Fitting a nanobody to a glycosyltransferase surface

How can one binder satisfy backbone groups that need hydrogen bonds, greasy side chains that need cover and charges that need partners? This site, made of strands, helices and loops, presents all three. The target is a glycosyltransferase family 2 protein from Microbacteriaceae, possibly just one domain of it.

Target sequence: MSDPLLSVVIPVHDAAPWIGELLDSVLDQDVEAMEVLVVDDRSSDETAGIIASFRARDPRVQHLRSDAPGGAAARNTGATAARG

Starting nanobody (VHH): QVQLQESGGGLVQPGGSLRLSCAASGFTSSIYIMGWFRQAPGKEREFVAASFRRSGRTNYADSVKGRFTISTDNAKNTVYLQMNSLNSGDTAVYYCAALVFEIGDKRIIFDEIYWGQGTQVTVSS

Backbone model:
Amino acid sequence: MSDPLLSVVIPVHDAAPWIGELLDSVLDQDVEAMEVLVVDDRSSDETAGIIASFRARDPRVQHLRSDAPGGAAARNTGATAARG
Amino acid sequence: QVQLQESGGGLVQPGGSLRLSCAASGFTSSIYIMGWFRQAPGKEREFVAASFRRSGRTNYADSVKGRFTISTDNAKNTVYLQMNSLNSGDTAVYYCAALVFEIGDKRIIFDEIYWGQGTQVTVSS
Repeated sequence: MSDPLLSVVIPVHDAAPWIGELLDSVLDQDVEAMEVLVVDDRSSDETAGIIASFRARDPRVQHLRSDAPGGAAARNTGATAARG
Repeated sequence: QVQLQESGGGLVQPGGSLRLSCAASGFTSSIYIMGWFRQAPGKEREFVAASFRRSGRTNYADSVKGRFTISTDNAKNTVYLQMNSLNSGDTAVYYCAALVFEIGDKRIIFDEIYWGQGTQVTVSS
């Protein structure tokens, strides 16, 4: 597997109101070799469903579970997993 | 850090208008989205409107489309919410929100959403 040119790390918690628009914006970039790591800090709303719909349409989107609660932990989980 | 300062809330009669302001300070060049959420008593915080800084695109919750307008003054790092035709369902604490990112070598890493302190909007007869 080749490394992406760009890694985008997005920590989310109950992000249903905004995650779809953010993913649209990020995926609209002129970077085909990009990975988008959405790191879920135990969302209980529609966040996971929205992410799943994007993953079905765009293989650059990944859905990760955060190692620990909190935004810093989610960022660290994504930063550790990022290949860029 | 980004810090957010809301203003413009208050008491208004049904059918009235208010304009909310939110000024951002700190590392404001890293702001990707600014927007507004609200929380009525006994309800969860809900999305109202967002402005995407790079594209200028805006998005609105269905319940406010046509009545509310989000706008920005990027020179002042300020977002506004013009609220027209207010009704009792708009009564809530309105929170300014910002989504920020950091750019590294081959990386863009977003923070969790930053929140303001909130400003009360009350629509009463």

All structures and binding effects here come from computer prediction, not from experiment. Numbering runs sequentially along each chain rather than by an antibody scheme. Target residues are labelled as such, and all others are the binder's, whose binding loops are CDR1, CDR2 and CDR3. Each variant is built on the running best and compared with it, and mutations carry forward only where stated.

1. Problem: Is there any binding benefit from p.Ile109Thr + p.Asp111Asn in CDR3? Solution: No predicted benefit, and no harm. Thr109 rests against target Val9 and Arg75, as isoleucine does. Neutral Asn111 gives up the salt bridge to target Arg75, which suggests that this charge pair is dispensable. The starting design remains the running best.

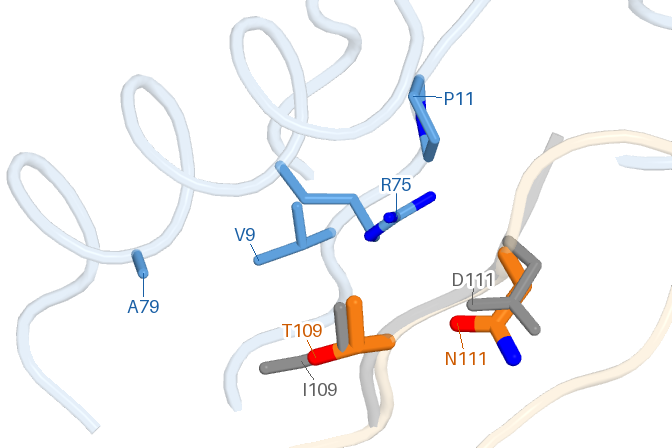
The p.Ile109Thr + p.Asp111Asn sites with target Val9, Pro11, Arg75 and Ala79; old side chains are gray, new ones orange and target residues blue. Dashes in these pictures mark polar contacts in a single prediction; the description keeps to bonds found in a majority of the models.

2. Problem: Judge the CDR3 variant p.Glu102Met + p.Glu112Gln: does binding drop? Solution: Yes, predicted binding drops. Uncharged Met102 cannot keep the salt bridge to target Arg75, and Gln112 loses both packing and a hydrogen bond to the backbone of target Gly71. Either loss could be responsible.

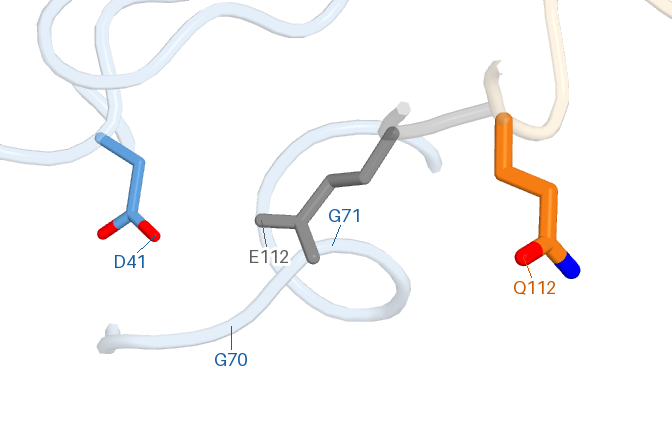
The p.Glu112Gln site with target Asp41, Gly70 and Gly71.

3. Problem: What happens to binding with p.Glu102Tyr + p.Phe110Tyr in CDR3? Solution: It is predicted to get far weaker. In the running best, Glu102 pairs with target Arg75, while Phe110 nestles among target Val8, Ile10 and Leu22. The variant cannot be placed reliably, so its contacts are unknown. Removing a charge and pushing a hydroxyl into a greasy patch are both plausible costs.

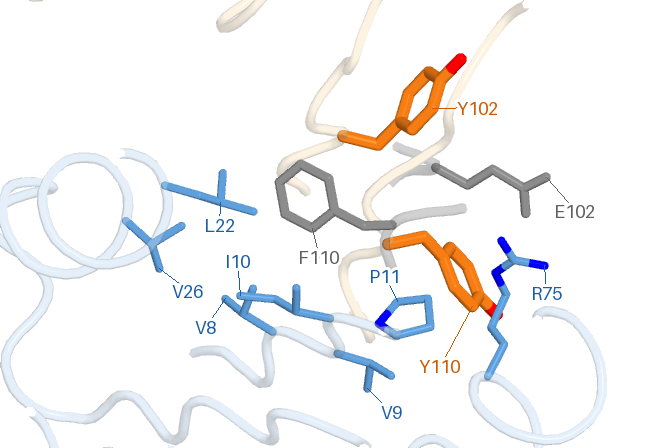
The p.Glu102Tyr + p.Phe110Tyr sites with target Val8, Ile10, Leu22 and Arg75.

4. Problem: Is p.Ser55Asn + p.Val100Ala worse at binding than the running best? Solution: No, it is predicted to be better. Neither position 55 in CDR2 nor position 100 in CDR3 touches the target consistently, before or after, so contacts do not explain the gain. Both mutations carry forward.

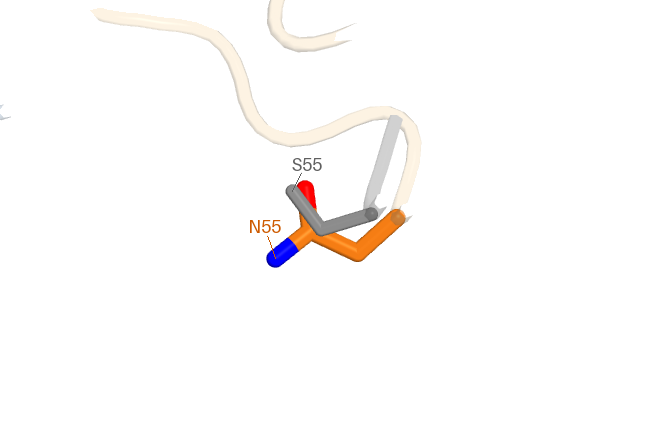
The p.Ser55Asn site, with no target residue near enough to draw.

5. Problem: At a best estimate, does p.Ile108Leu + p.Glu112Ser in CDR3 strengthen, weaken or preserve binding? Solution: It preserves it, by this prediction. Like isoleucine, Leu108 covers target Leu6 and Val8 while its backbone pairs with target Ser7 and Val9, as neighbouring sheet strands do. Ser112 only grazes target Gly71, where glutamate packs. The running best stands.

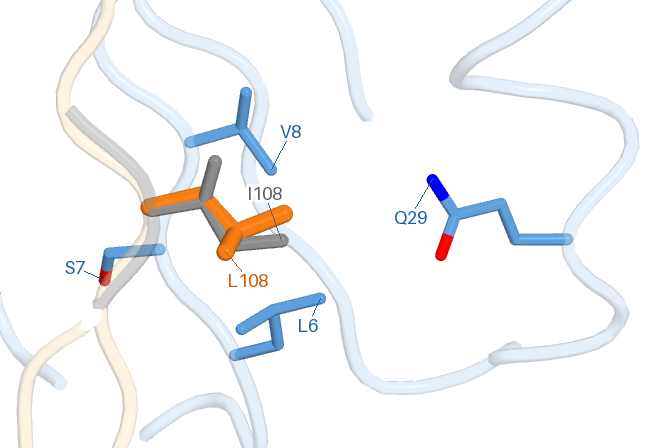
The p.Ile108Leu site with target Leu6, Ser7, Val8 and Gln29.

6. Problem: Would the nanobody bind better or worse after p.Arg57Leu + p.Ile108Arg? Solution: Far worse, as modelled. Arg108 trades hydrophobic packing and strand pairing for a hydrogen bond to the backbone of target Ala82, and the binder shifts. Position 57 in CDR2 makes only glancing contact either way, so the loss at 108 is the likelier cause.

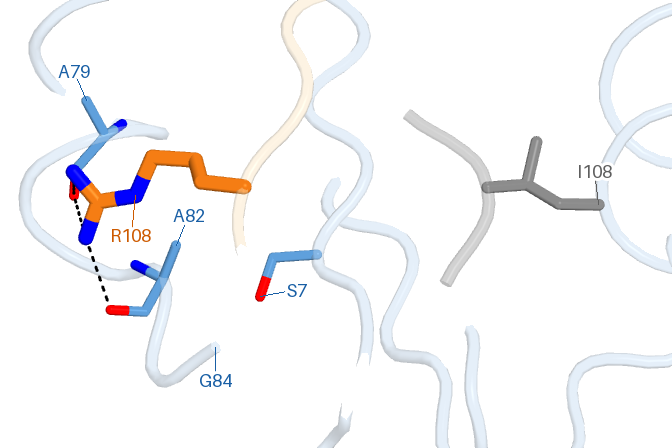
The p.Ile108Arg site with target Ser7, Ala79, Ala82 and Gly84, the old binder overlaid on the new pose.

7. Problem: Does p.Leu99Ile + p.Ile108Thr in CDR3 bring any binding benefit? Solution: None; it is a predicted liability. Ile99 keeps leucine's contacts with target Trp18 and Leu22. The smaller, more polar Thr108 leaves target Leu6 and Val8, loses the strand pairing and lies against target Ser7 in a shifted pose. Suspicion again falls on position 108.

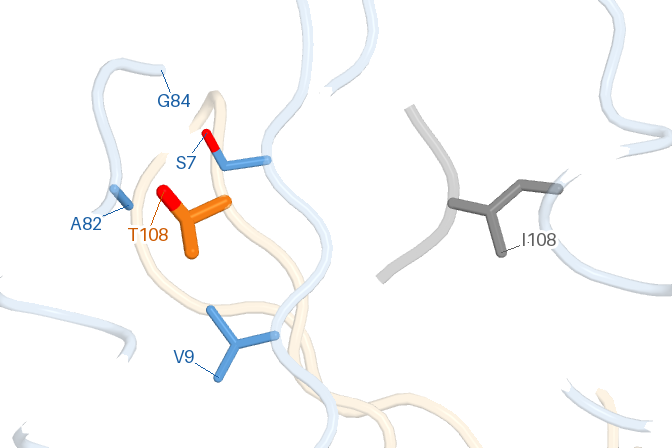
The p.Ile108Thr site with target Ser7, Val9, Ala82 and Gly84, the old binder overlaid on the new pose.

8. Problem: Judge p.Leu99Pro + p.Asp111Glu: does binding fall? Solution: Yes, it is expected to fall. Pro99 still meets target Leu22 but misses target Trp18, and Glu111 loses the salt bridge to target Arg75 despite keeping its charge. Tyr32 in CDR1 also loses contacts with the target helix. Since variant 1 tolerates losing that bridge, proline's constrained backbone seems the likelier trouble.

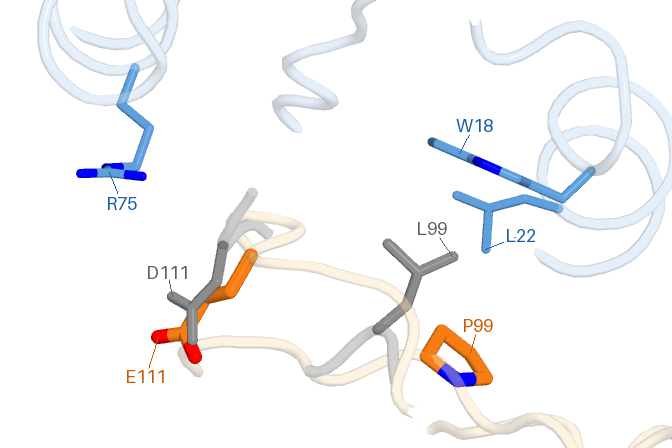
The p.Leu99Pro + p.Asp111Glu sites with target Trp18, Leu22 and Arg75.

9. Problem: What happens to binding if we go with p.Ile33Pro + p.Ile108Gly? Solution: Computed binding gets much weaker. No dependable bound arrangement emerges. Glycine has no side chain to cover target Leu6 and Val8, and proline might distort CDR1, where Ile33 brushes target Leu22. The two effects cannot be separated.

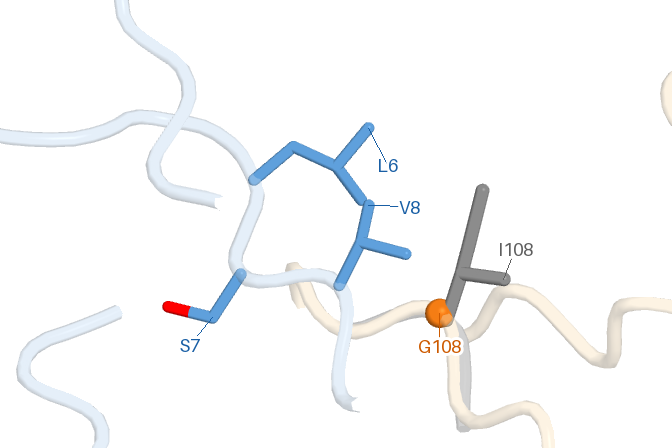
The p.Ile108Gly site with target Leu6, Ser7 and Val8.

10. Problem: Does p.Asn59Arg + p.Ile108Thr bind worse than the running best? Solution: Yes, far worse in the prediction. This time Thr108 keeps the strand pairing, yet it still loses the packing against target Leu6 and Val8. In CDR2, Arg59 exchanges a hydrogen bond to target Glu21 for one to the backbone of target Ala16, and leans on target Pro17. Backbone pairing alone appears insufficient, though either mutation may contribute.

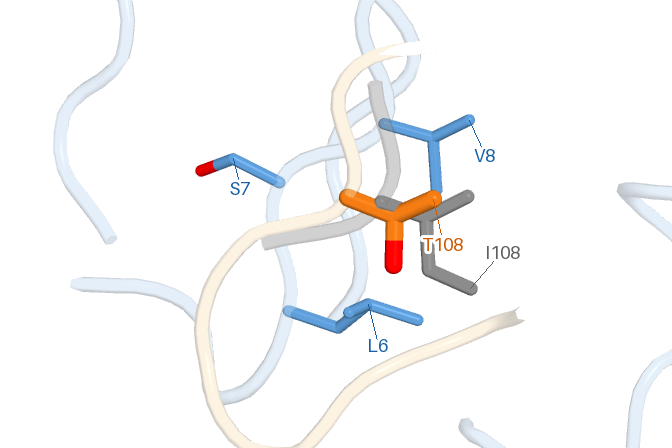
The p.Ile108Thr site with target Leu6, Ser7 and Val8.

11. Problem: Would you estimate that p.Arg107Phe + p.Ile109Tyr in CDR3 strengthens, weakens or preserves binding? Solution: It weakens it greatly, by this prediction. Arg107 donates hydrogen bonds to the backbone of target Ala79, Ala82 and Gly84, whereas Phe107 merely packs against target Ser7 and Ala82. Tyr109 retains contact with target Val9 and Arg75, so the missing hydrogen bonds are the more evident explanation.

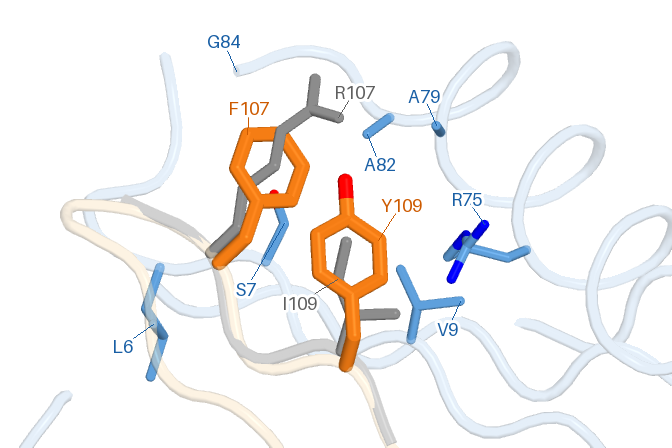
The p.Arg107Phe + p.Ile109Tyr sites with target Ser7, Val9, Arg75, Ala79, Ala82 and Gly84.

12. Problem: Would binding be better or worse after p.Tyr32Met + p.Arg107Tyr? Solution: Much worse, the model predicts. Tyr32 lies on target Leu22 and Ser25 and hydrogen-bonds to the latter, but Met32 makes no lasting contact. Tyr107 touches target Ser7 without replacing arginine's hydrogen bonds. Both losses may matter.

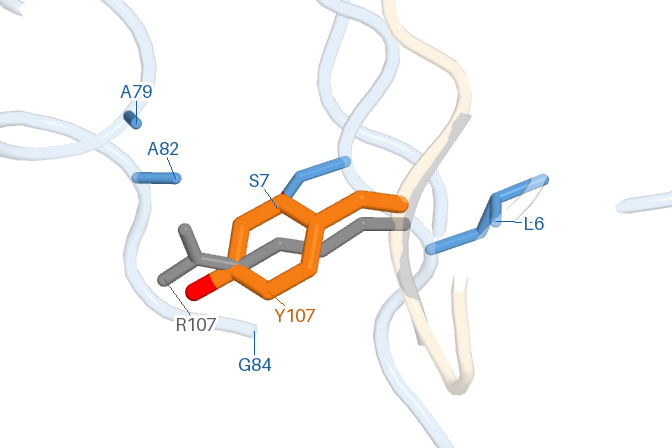
The p.Arg107Tyr site with target Ser7, Ala79, Ala82 and Gly84.

13. Problem: Any binding benefit from p.Phe52Gln + p.Phe110Leu? Solution: None; it is a large predicted liability. Leu110 keeps its backbone pairing and its contact with target Ile10, but exchanges target Val8, Leu22 and Val26 for target Pro11 and Trp18. In CDR2, Gln52 replaces packing on target Ser25 with hydrogen bonds to target Ser25 and Gln29. Asp111 also loses its salt bridge. Poorer filling between the target's strand and helix is a plausible cause.

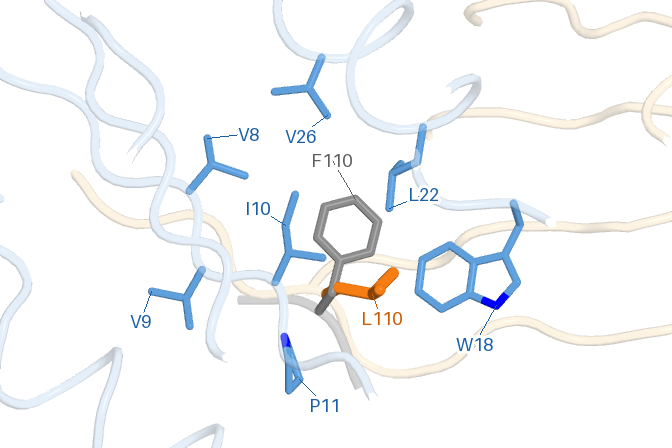
The p.Phe110Leu site with target Val8, Ile10, Pro11, Trp18, Leu22 and Val26.

14. Problem: Judge p.Ile33Ala + p.Asp105Thr: does binding drop? Solution: No, predicted binding climbs. Ala33 gives up a faint contact with target Leu22, while Thr105 in CDR3 gains one with target Gly84. Arg54 in CDR2 now meets target Gln29. These small changes do not clearly explain the gain. Both mutations carry forward.

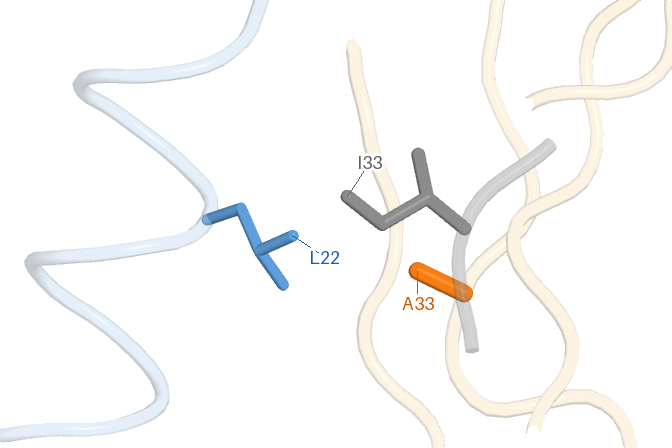
The p.Ile33Ala site with target Leu22.

15. Problem: Is the CDR3 variant p.Ile103Arg + p.Asp111Ile worse at binding than the running best? Solution: No, it is modelled as better. Position 111 gives up its salt bridge to target Arg75 and takes over Phe110's role, packing on target Val8, Ile10 and Leu22 and pairing with the backbone of target Val9. The pose shifts as the strand slides by one residue: Ile109 now covers target Leu6 and Val8, Phe110 lies over target Val9, and Glu112 pairs with target Arg75. Position 103 has no stable contact before or after. Isoleucine's fit to the greasy patch probably helps, although its effect is not isolated. Both mutations carry forward.

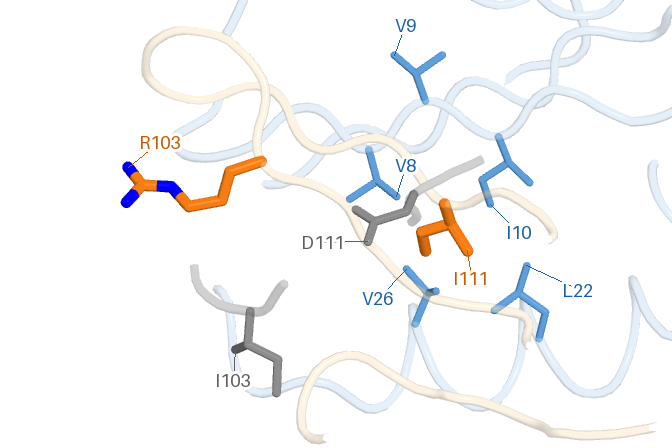
The p.Ile103Arg + p.Asp111Ile sites with target Val8, Val9, Ile10 and Leu22, the old binder overlaid on the new pose.

16. Problem: What becomes of binding with p.Tyr32Asn + p.Leu99Ser? Solution: It is predicted to weaken sharply. Tyr32 spans target Leu22, Ser25 and Val26 and hydrogen-bonds to target Gln29, whereas Asn32 hardly reaches target Leu22. Ser99 keeps contact with target Trp18 and adds a hydrogen bond to it, but leaves target Leu22. Small polar side chains seem to cover this helix poorly.

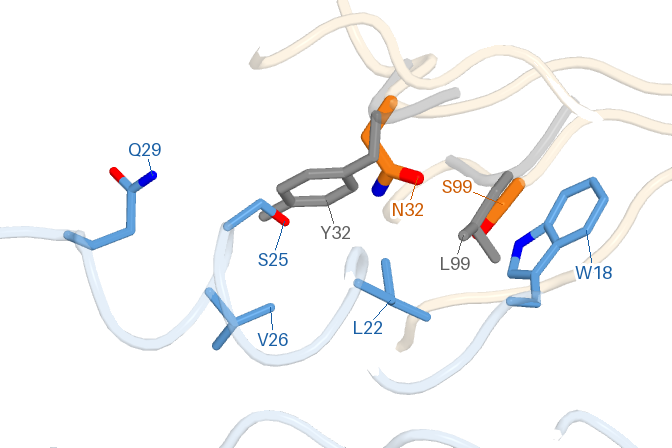
The p.Tyr32Asn + p.Leu99Ser sites with target Trp18, Leu22, Ser25, Val26 and Gln29.

17. Problem: By your estimate, does p.Phe52Tyr + p.Arg107Tyr strengthen, weaken or preserve binding? Solution: It weakens it greatly, as computed. Tyr52 stays on target Glu21 but swaps packing on target Trp18 for a hydrogen bond to its backbone, while nearby Asn55 loses its bond to target Glu21. Tyr107 keeps the backbone pairing with target Ser7 but loses contact with target Leu5. These changes only partly explain so large a drop.

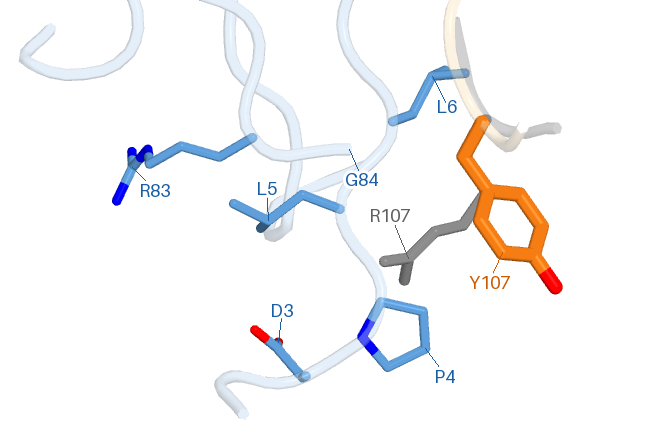
The p.Arg107Tyr site with target Pro4, Leu5, Leu6 and Gly84.

The overall best is variant 15, which is predicted to bind far better than the start. It carries p.Ile33Ala + p.Ser55Asn + p.Val100Ala + p.Ile103Arg + p.Asp105Thr + p.Asp111Ile.

Final sequence: QVQLQESGGGLVQPGGSLRLSCAASGFTSSIYAMGWFRQAPGKEREFVAASFRRNGRTNYADSVKGRFTISTDNAKNTVYLQMNSLNSGDTAVYYCAALAFERGTKRIIFIEIYWGQGTQVTVSS

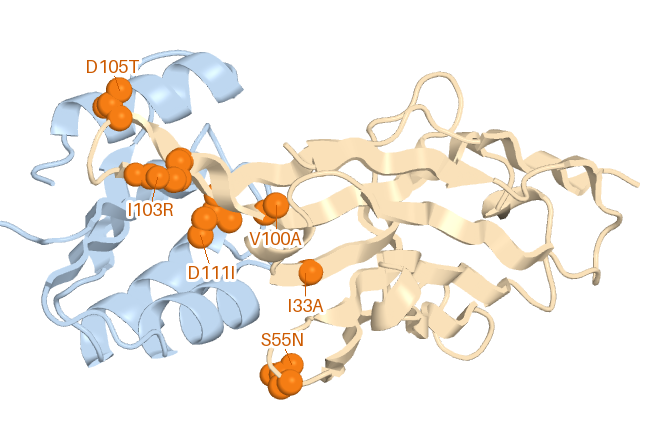
The whole final complex, with the target pale blue, the binder pale orange and side chains that differ from the start as orange spheres.

The predictions favor a CDR3 strand that pairs with target Ser7 and Val9 and sets sizeable hydrophobic side chains against target Leu6, Val8, Ile10 and Leu22. Ile109 and Ile111 do this in the final design, as Ile108 and Phe110 do at the start. They also favor broad cover around target Trp18 and the adjoining helix, from aromatic Tyr32 and Phe52 and aliphatic Leu99. Around this core, the preferred design keeps Arg107, places acidic Glu102 and Glu112 by target Arg75, and pairs basic Arg54 and Arg57 with target Asp28 and Glu21, respectively.

The predictions disfavor polar, charged or missing side chains at the hydrophobic anchors, loss of the ring at 32, proline or serine at 99, and aromatics at 107. Because every variant combines two mutations, each of these single-position preferences is an inference.